Student: How does a minibinder hold on to a site where arginines, an aspartate and greasy side chains lie close together? The target is an HTH gntR-type domain-containing protein.

Its sequence is: MAGTRSPPTVSVMTIDREGPVPPYRQIAENLRARIANGTIPPGRRIPSLVALEAEFGVARDTLRKAVKVLKDEGLVETVTGMGVYVVDNHSEDQAGSGMV

The starting binder is: SLEKKLLKMSDKQLQESYDFLKAQYDYYLRAKRTYREYKAAGDPALKKEIKRLEEEVIVYGDEYEQFKYSLKELKMEMEENRKRGGGGSNNNQ

Computed backbone of the complex, before any changes:
């Protein structure tokens, strides 16, 4: 099979384009799972749109909608000029690791 | 400000952010060039690609240009850290 597959270690999650769930919600669910299981830790950047486009094979507009779902849920935040980060309630990336 | 946020980053975080943003900005520059070339061609067969590129270049252009600004600030901060560290990259080789 002349596959569209490319990554050696990360299996491309197949988007169901014919089902009732829109692709952007399926992608949001995938990313939400990665955040929940620690694959993308708090305070870390989610993959770029370039990387996500290669991974999912969908248009960038679809990817931006998926990220917006996560932002609306409070799971990620945009840092202007730096990318989209998983919300960090413990300030792991800040200097002082003091208690709040 | 962005400069204050960068001061909180380790050298590794600064480099990783630089590489990340550079890849995104380089993508944007290629998209912008292709968009202008395709629009100038006026080929109806390119209509879908032109629309896709228009979103990247026009709708999201400001976001990409913020990456350019951040790249400049990151480079300045990395250079400042090298000066404070007393002579460049003495890290493990």
């Amino acid at each position: 099979m002349a596959g569209t597959r490319s990554p050696p270690t990360v299996s491309v999650m197949t988007i169901d384009r014919e089902g009732p769930v829109p692709p952007y919600r399926q992608i949001a669910e995938n990313l939400r799972a990665r955040i929940a299981n620690g694959t993308i830790p708090p305070g870390r950047r989610i993959p770029s749109l370039v990387a996500l486009e290669a991974e999912f094979g969908v248009a960038r507009d679809t990817l931006r909608k998926a990220v917006k779902v996560l932002k609306d849920e409070g799971l990620v935040e945009t840092v202007t000029g730096m990318g989209v980060y998983v919300v960090d309630n413990h300030s792991e990336d800040q200097a002082g690791s003091g208690m709040v | 400000s962005l400069e204050k946020k960068l001061l909180k980053m380790s050298d590794k975080q600064l480099q990783e952010s630089y590489d990340f943003l550079k890849a995104q900005y380089d993508y944007y520059l290629r998209a912008k060039r292709t968009y202008r070339e395709y629009k100038a061609a006026g080929d109806p067969a390119l209509k879908k690609e032109i629309k896709r590129l228009e979103e990247e270049v026009i709708v999201y252009g400001d976001e990409y240009e913020q990456f350019k600004y951040s790249l400049k600030e990151l480079k300045m901060e990395m250079e400042e850290n090298r000066k404070r560290g007393g002579g460049g990259s003495n890290n493990n080789q």

Tutor: It has to suit both charged and nonpolar surfaces, spread over helices, strands and loops. All structures and binding effects here are computational judgments from predicted interfaces, not measurements.

Student: Binder Tyr64, in helix 3, hydrogen-bonds to target Arg60 and Arg64. Does Y64S improve predicted binding?

Tutor: No, it is predicted to bind worse, so the starting design stays. No reliable pose emerges, but serine is probably too short to reach those arginines.

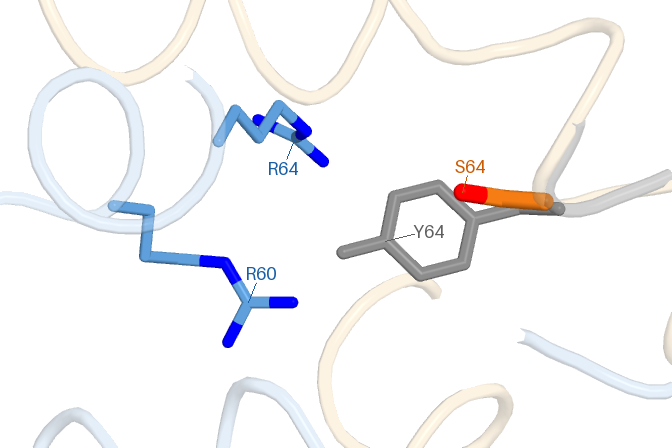
Y64S beside target Arg60 and Arg64, with the old side chain gray, the new one orange and target residues blue. Throughout, dashed lines are the polar contacts of just the one model drawn; the text goes by what most predictions agree on, which may be fewer bonds.

Student: Binder Lys5, in helix 1, grazes target Val79, and Phe20, in helix 2, rests on target Arg45 and Ser48. Is the predicted effect of K5M+F20Y positive, negative or null?

Tutor: Strongly positive, making this the best design so far. Met5 lies against target Val79 and Tyr85, while Tyr20 keeps the old contacts and adds target Gly83. Methionine plausibly suits that nonpolar patch better than lysine, but neither mutation can be credited alone.

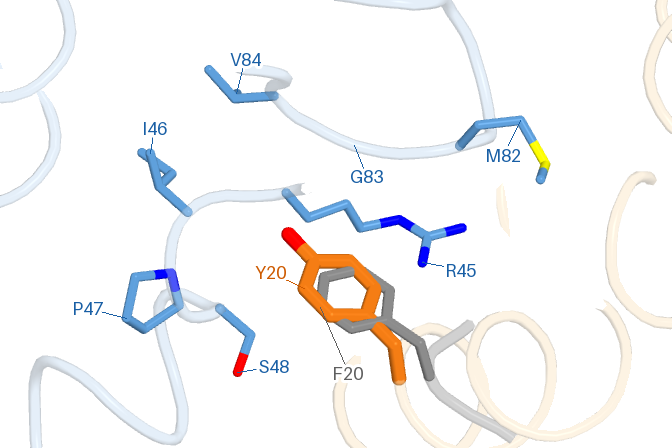
F20Y with target residues including Arg45, Ser48 and Gly83.

Student: In that design, binder Glu16 forms a salt bridge from helix 2 to target Arg44. Is binding impaired by E16F?

Tutor: Yes, severely in the prediction, so Glu16 stays. The variant cannot be placed confidently. Trading a charge partner for a bulky, greasy ring probably suits this basic loop poorly.

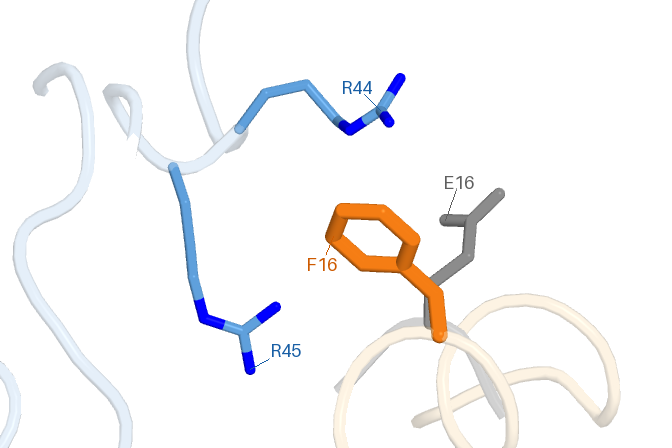
E16F laid onto the earlier design's pose, near target Arg44 and Arg45.

Student: Binder Glu55, in helix 3, sits near another negative charge, target Asp61. Would E55K tighten or loosen the grip?

Tutor: Tighten it, the prediction says, and Lys55 carries forward. It touches Asp61 and forms a salt bridge with it. Turning repulsion into attraction apparently outweighs a lost contact between binder Glu56 and target Arg60.

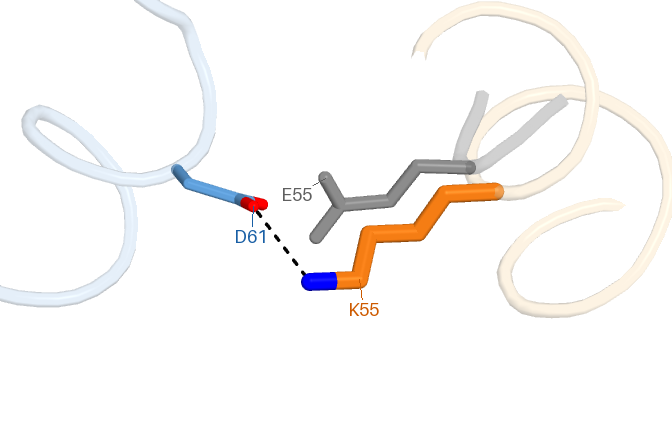
E55K beside target Asp61.

Student: Back to binder Tyr64 and its hydrogen bonds with target Arg60 and Arg64. Does Y64D improve recognition?

Tutor: No, predicted recognition worsens greatly, and the mutation is dropped. There is no trustworthy pose to inspect. An acid sounds attractive beside arginines, but its charge presumably cannot replace tyrosine's reach and ring.

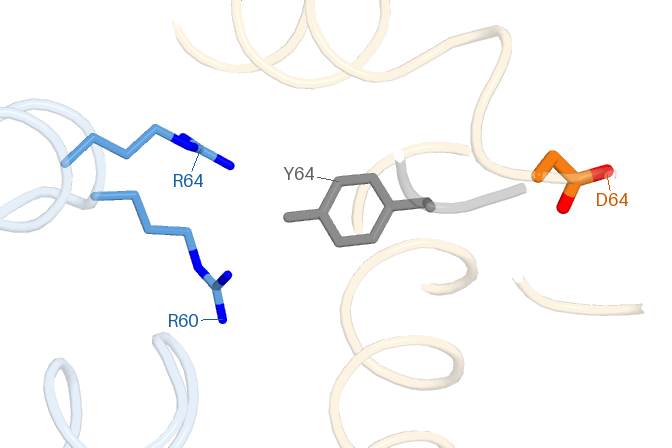
Y64D laid onto the earlier design's pose, near target Arg60 and Arg64.

Student: Binder Tyr60, a helical turn away, leans on target Arg64. Does Y60L make it bind better?

Tutor: No, it is predicted to bind far worse, so Tyr60 stays. Leucine hardly reaches Arg64, and binder Tyr64 loses its hydrogen bond to target Arg60. A flat ring probably supports arginine better than a branched chain does.

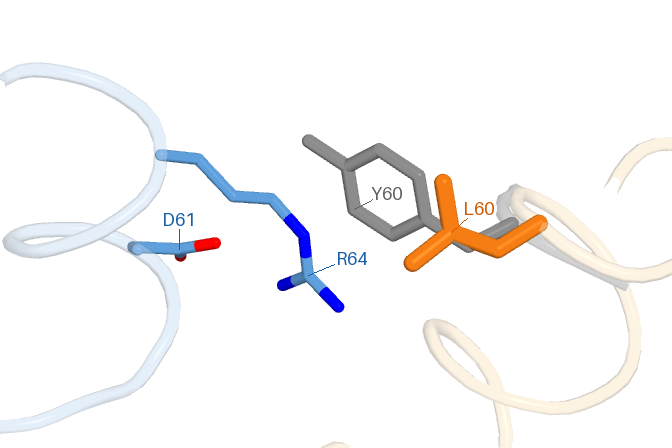
Y60L beside target Asp61 and Arg64.

Student: And Y60S, replacing that same ring against target Arg64 with something small and polar: positive, negative or null?

Tutor: Negative for computed affinity, so it is set aside. Serine only brushes Arg64, again suggesting that the ring matters. Binder Glu63 gains a salt bridge with that arginine, which may soften the loss.

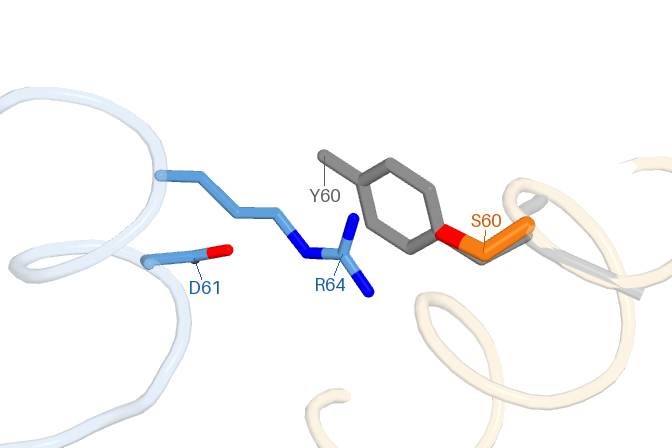
Y60S beside target Asp61 and Arg64.

Student: In the best design so far, binder Glu16 now only skims target Arg44 and Arg45. Does E16D impair binding?

Tutor: No, predicted binding is roughly preserved, though Glu16 is kept. Aspartate skims the same pair. Given the phenylalanine result, an acid here may be useful even without a steady salt bridge.

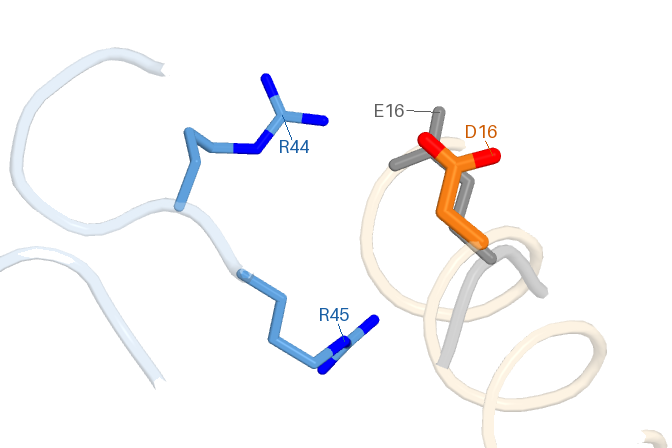
E16D beside target Arg44 and Arg45.

Student: Binder Phe67, in helix 3, covers target Gly81. Would F67I tighten or loosen the hold?

Tutor: Likely neither, by the prediction, so Phe67 remains. Isoleucine also covers Gly81, suggesting that either nonpolar side chain serves. Meanwhile, binder Tyr20 exchanges its contact with target Gly83 for a hydrogen bond to the backbone of target Ile46.

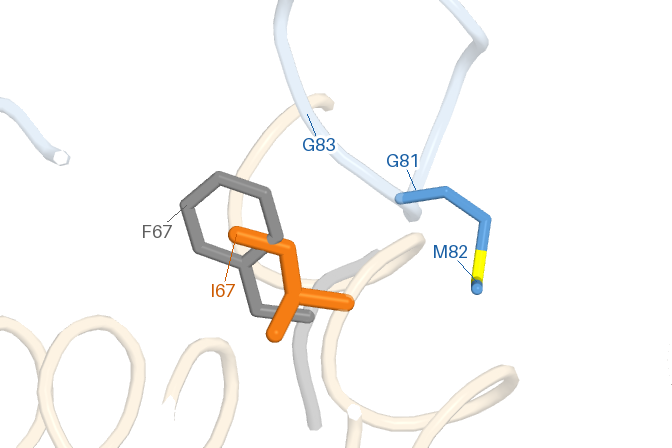
F67I beside target Gly81, Met82 and Gly83.

Student: Binder Ser17, in helix 2, hydrogen-bonds to target Arg45. Does S17F confer better recognition?

Tutor: No, modelled recognition is much worse, and Ser17 stays. Phenylalanine presses against target Arg45 and Met82 without that bond. Binder Tyr20 gains a hydrogen bond to target Ile46's backbone, and binder Phe67 reaches Met82. However, binder Met5 leaves target Val79 and Tyr85, and binder Gln24 loses its bond to target Val50's backbone. The added bulk seems to shift the whole fit.

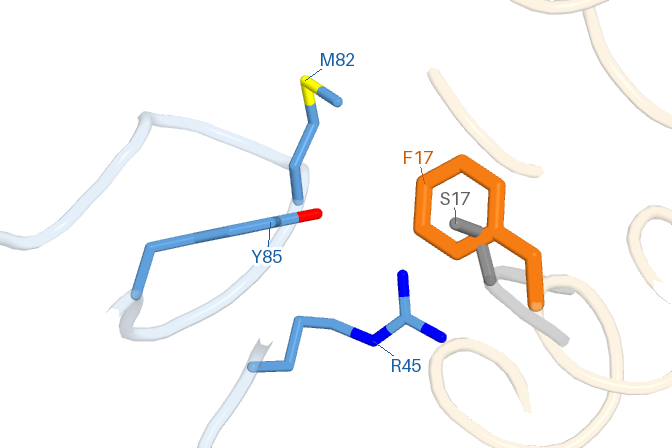
S17F beside target Arg45, Met82 and Tyr85.

Student: Glutamine can form hydrogen bonds, as binder Tyr64 does with target Arg60 and Arg64. Does Y64Q bind better?

Tutor: No, predicted binding falls, so tyrosine stays. Glutamine scarcely meets either arginine, although binder Glu56 gains a salt bridge with Arg60. Serine, aspartate and glutamine all fall short, so polarity alone seems insufficient.

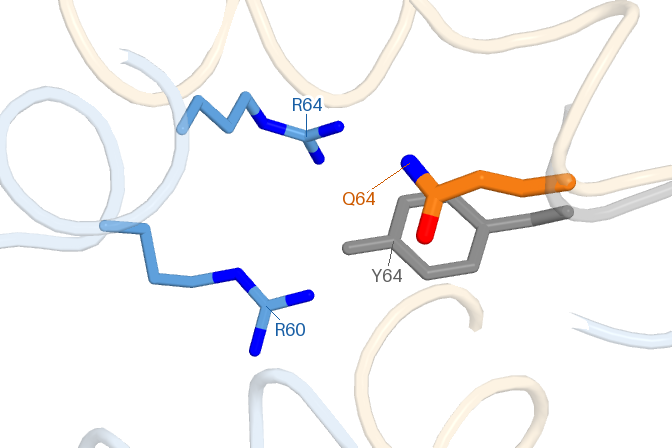
Y64Q beside target Arg60 and Arg64.

Student: Binder Glu56 forms a salt bridge with target Arg64, and binder Tyr60 lies against it. Which way does E56W+Y60Q move affinity?

Tutor: The computed effect is strongly negative, and neither mutation is kept. The pose is uncertain. Removing both a charge partner and a ring probably leaves Arg64 poorly held, but the share due to E56W is unknown.

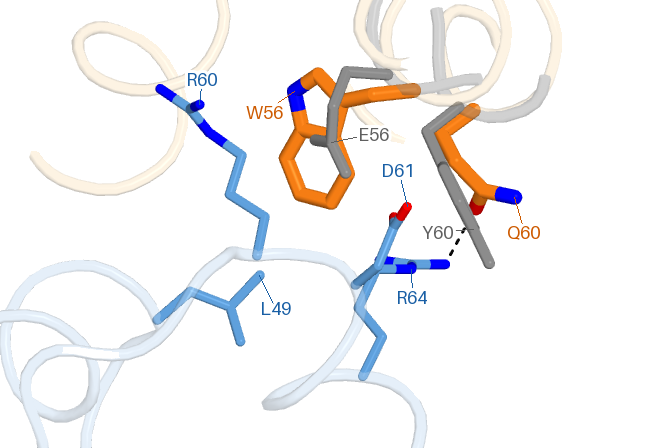
E56W+Y60Q with target Leu49, Arg60, Asp61 and Arg64.

Student: Binder Gln24, in helix 2, touches target Ser48 and hydrogen-bonds to target Val50's backbone. Is binding impaired by Q24E?

Tutor: Not at all; it is predicted to be enhanced, and this becomes the best design so far. Glu24 keeps those contacts, nestles against target Leu49, hydrogen-bonds to its backbone and forms a salt bridge with target Arg60. A carboxylate probably fits because it can accept bonds from backbone amides at the start of a helix while pairing with arginine.

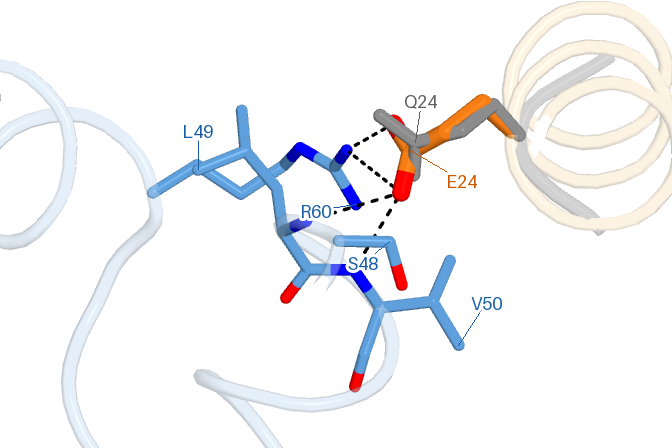
Q24E with target Ser48, Leu49, Val50 and Arg60.

Student: Binder Ser17 hydrogen-bonds to target Arg45, and Tyr27, further along helix 2, rests on target Arg60. Would S17V+Y27D tighten or loosen the grip?

Tutor: Loosen it greatly, in the prediction, so both are discarded. Val17 touches target Met82 but loses the hydrogen bond. Asp27 pairs with Arg60 and touches target Val50, yet sits near the like charge of target Glu53. Binder Glu24 gains contacts with target Ser48 and Val50, while binder Met5 leaves target Tyr85. The lost bond, the lost ring or repulsion could each contribute.

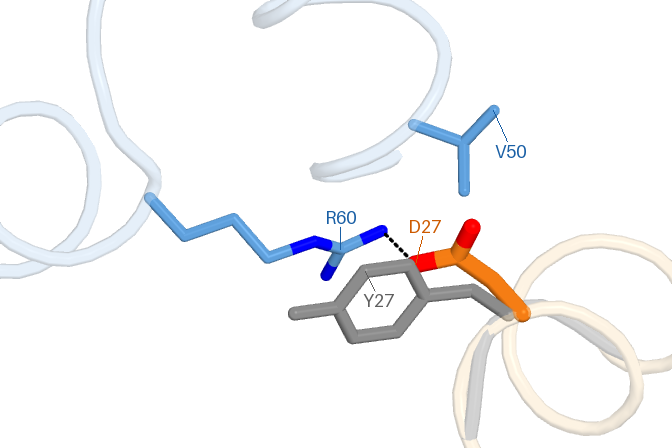
Y27D beside target Val50 and Arg60.

Student: Binder Tyr20 lies across target Arg45, Ser48 and Gly83. Does Y20E improve recognition?

Tutor: No, predicted recognition is about unchanged, and Tyr20 stays. Glutamate loses Gly83 but keeps the other contacts and hydrogen-bonds to Ser48's side chain and backbone. Binder Gln13, Glu24 and Leu74 also settle against target Arg44, Val50 and Met82, respectively. These gains may offset the missing ring.

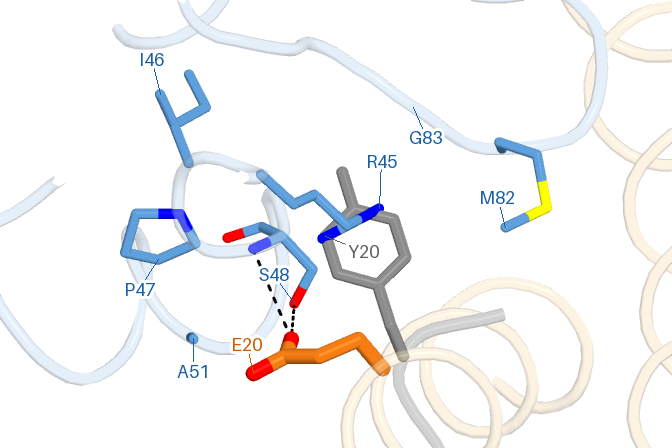
Y20E with target residues including Arg45, Ser48 and Gly83.

Student: Binder Tyr38, in helix 2, and Ile58, in helix 3, have no lasting contact with the target. Does Y38L+I58N make it bind better?

Tutor: No, expected binding stays about the same, and neither carries forward. Neither replacement engages the target steadily, which probably explains the indifference.

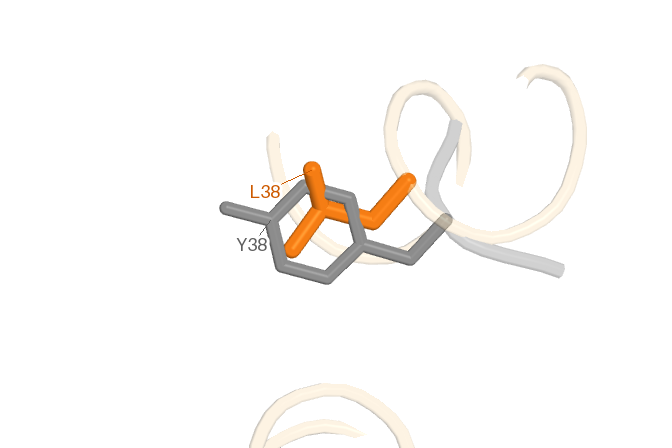
Y38L, with no target residue close enough to be drawn.

Student: Which design comes out best overall?

Tutor: The one carrying K5M+F20Y+Q24E+E55K. It is predicted to bind far better than the start, with a confidently modelled interface.

Its sequence is: SLEKMLLKMSDKQLQESYDYLKAEYDYYLRAKRTYREYKAAGDPALKKEIKRLEKEVIVYGDEYEQFKYSLKELKMEMEENRKRGGGGSNNNQ

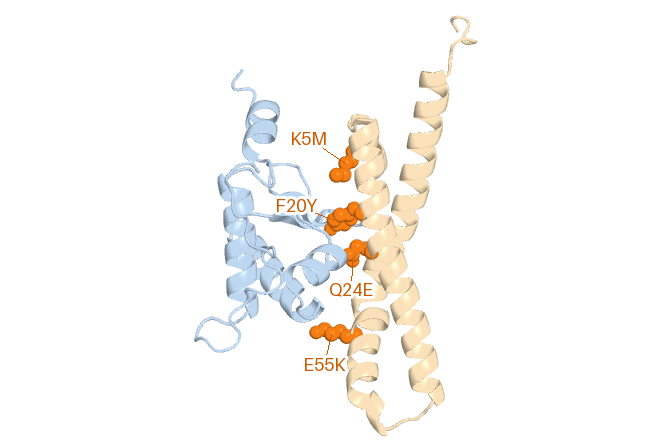
The whole final complex, with the target pale blue, the binder pale orange and side chains that differ from the start as orange spheres.

Student: So what does this target want from a binder?

Tutor: The predictions favor charges matched to their neighbors: binder Glu24 by target Arg60 and the backbone of Leu49 and Val50, binder Lys55 opposite target Asp61, and an acid at binder position 16 near target Arg44. They also favor binder Tyr60 and Tyr64 against target Arg64. Binder Glu56 and Tyr27 meet target Arg64 and Arg60, respectively, though neither is varied alone.

On the target's strands, the favored design sets binder Met5 against Val79 and Tyr85, and binder Leu2 and Leu21 against Met82, while phenylalanine or isoleucine at binder position 67 can cover Gly81. Beside target Arg45, binder position 17 appears to need something small and polar, whereas position 20 accepts tyrosine or glutamate.

The predictions argue against bulky rings at binder positions 16 and 17, an acid at 55, and smaller side chains at 60 and 64, even one whose charge seems to suit an arginine.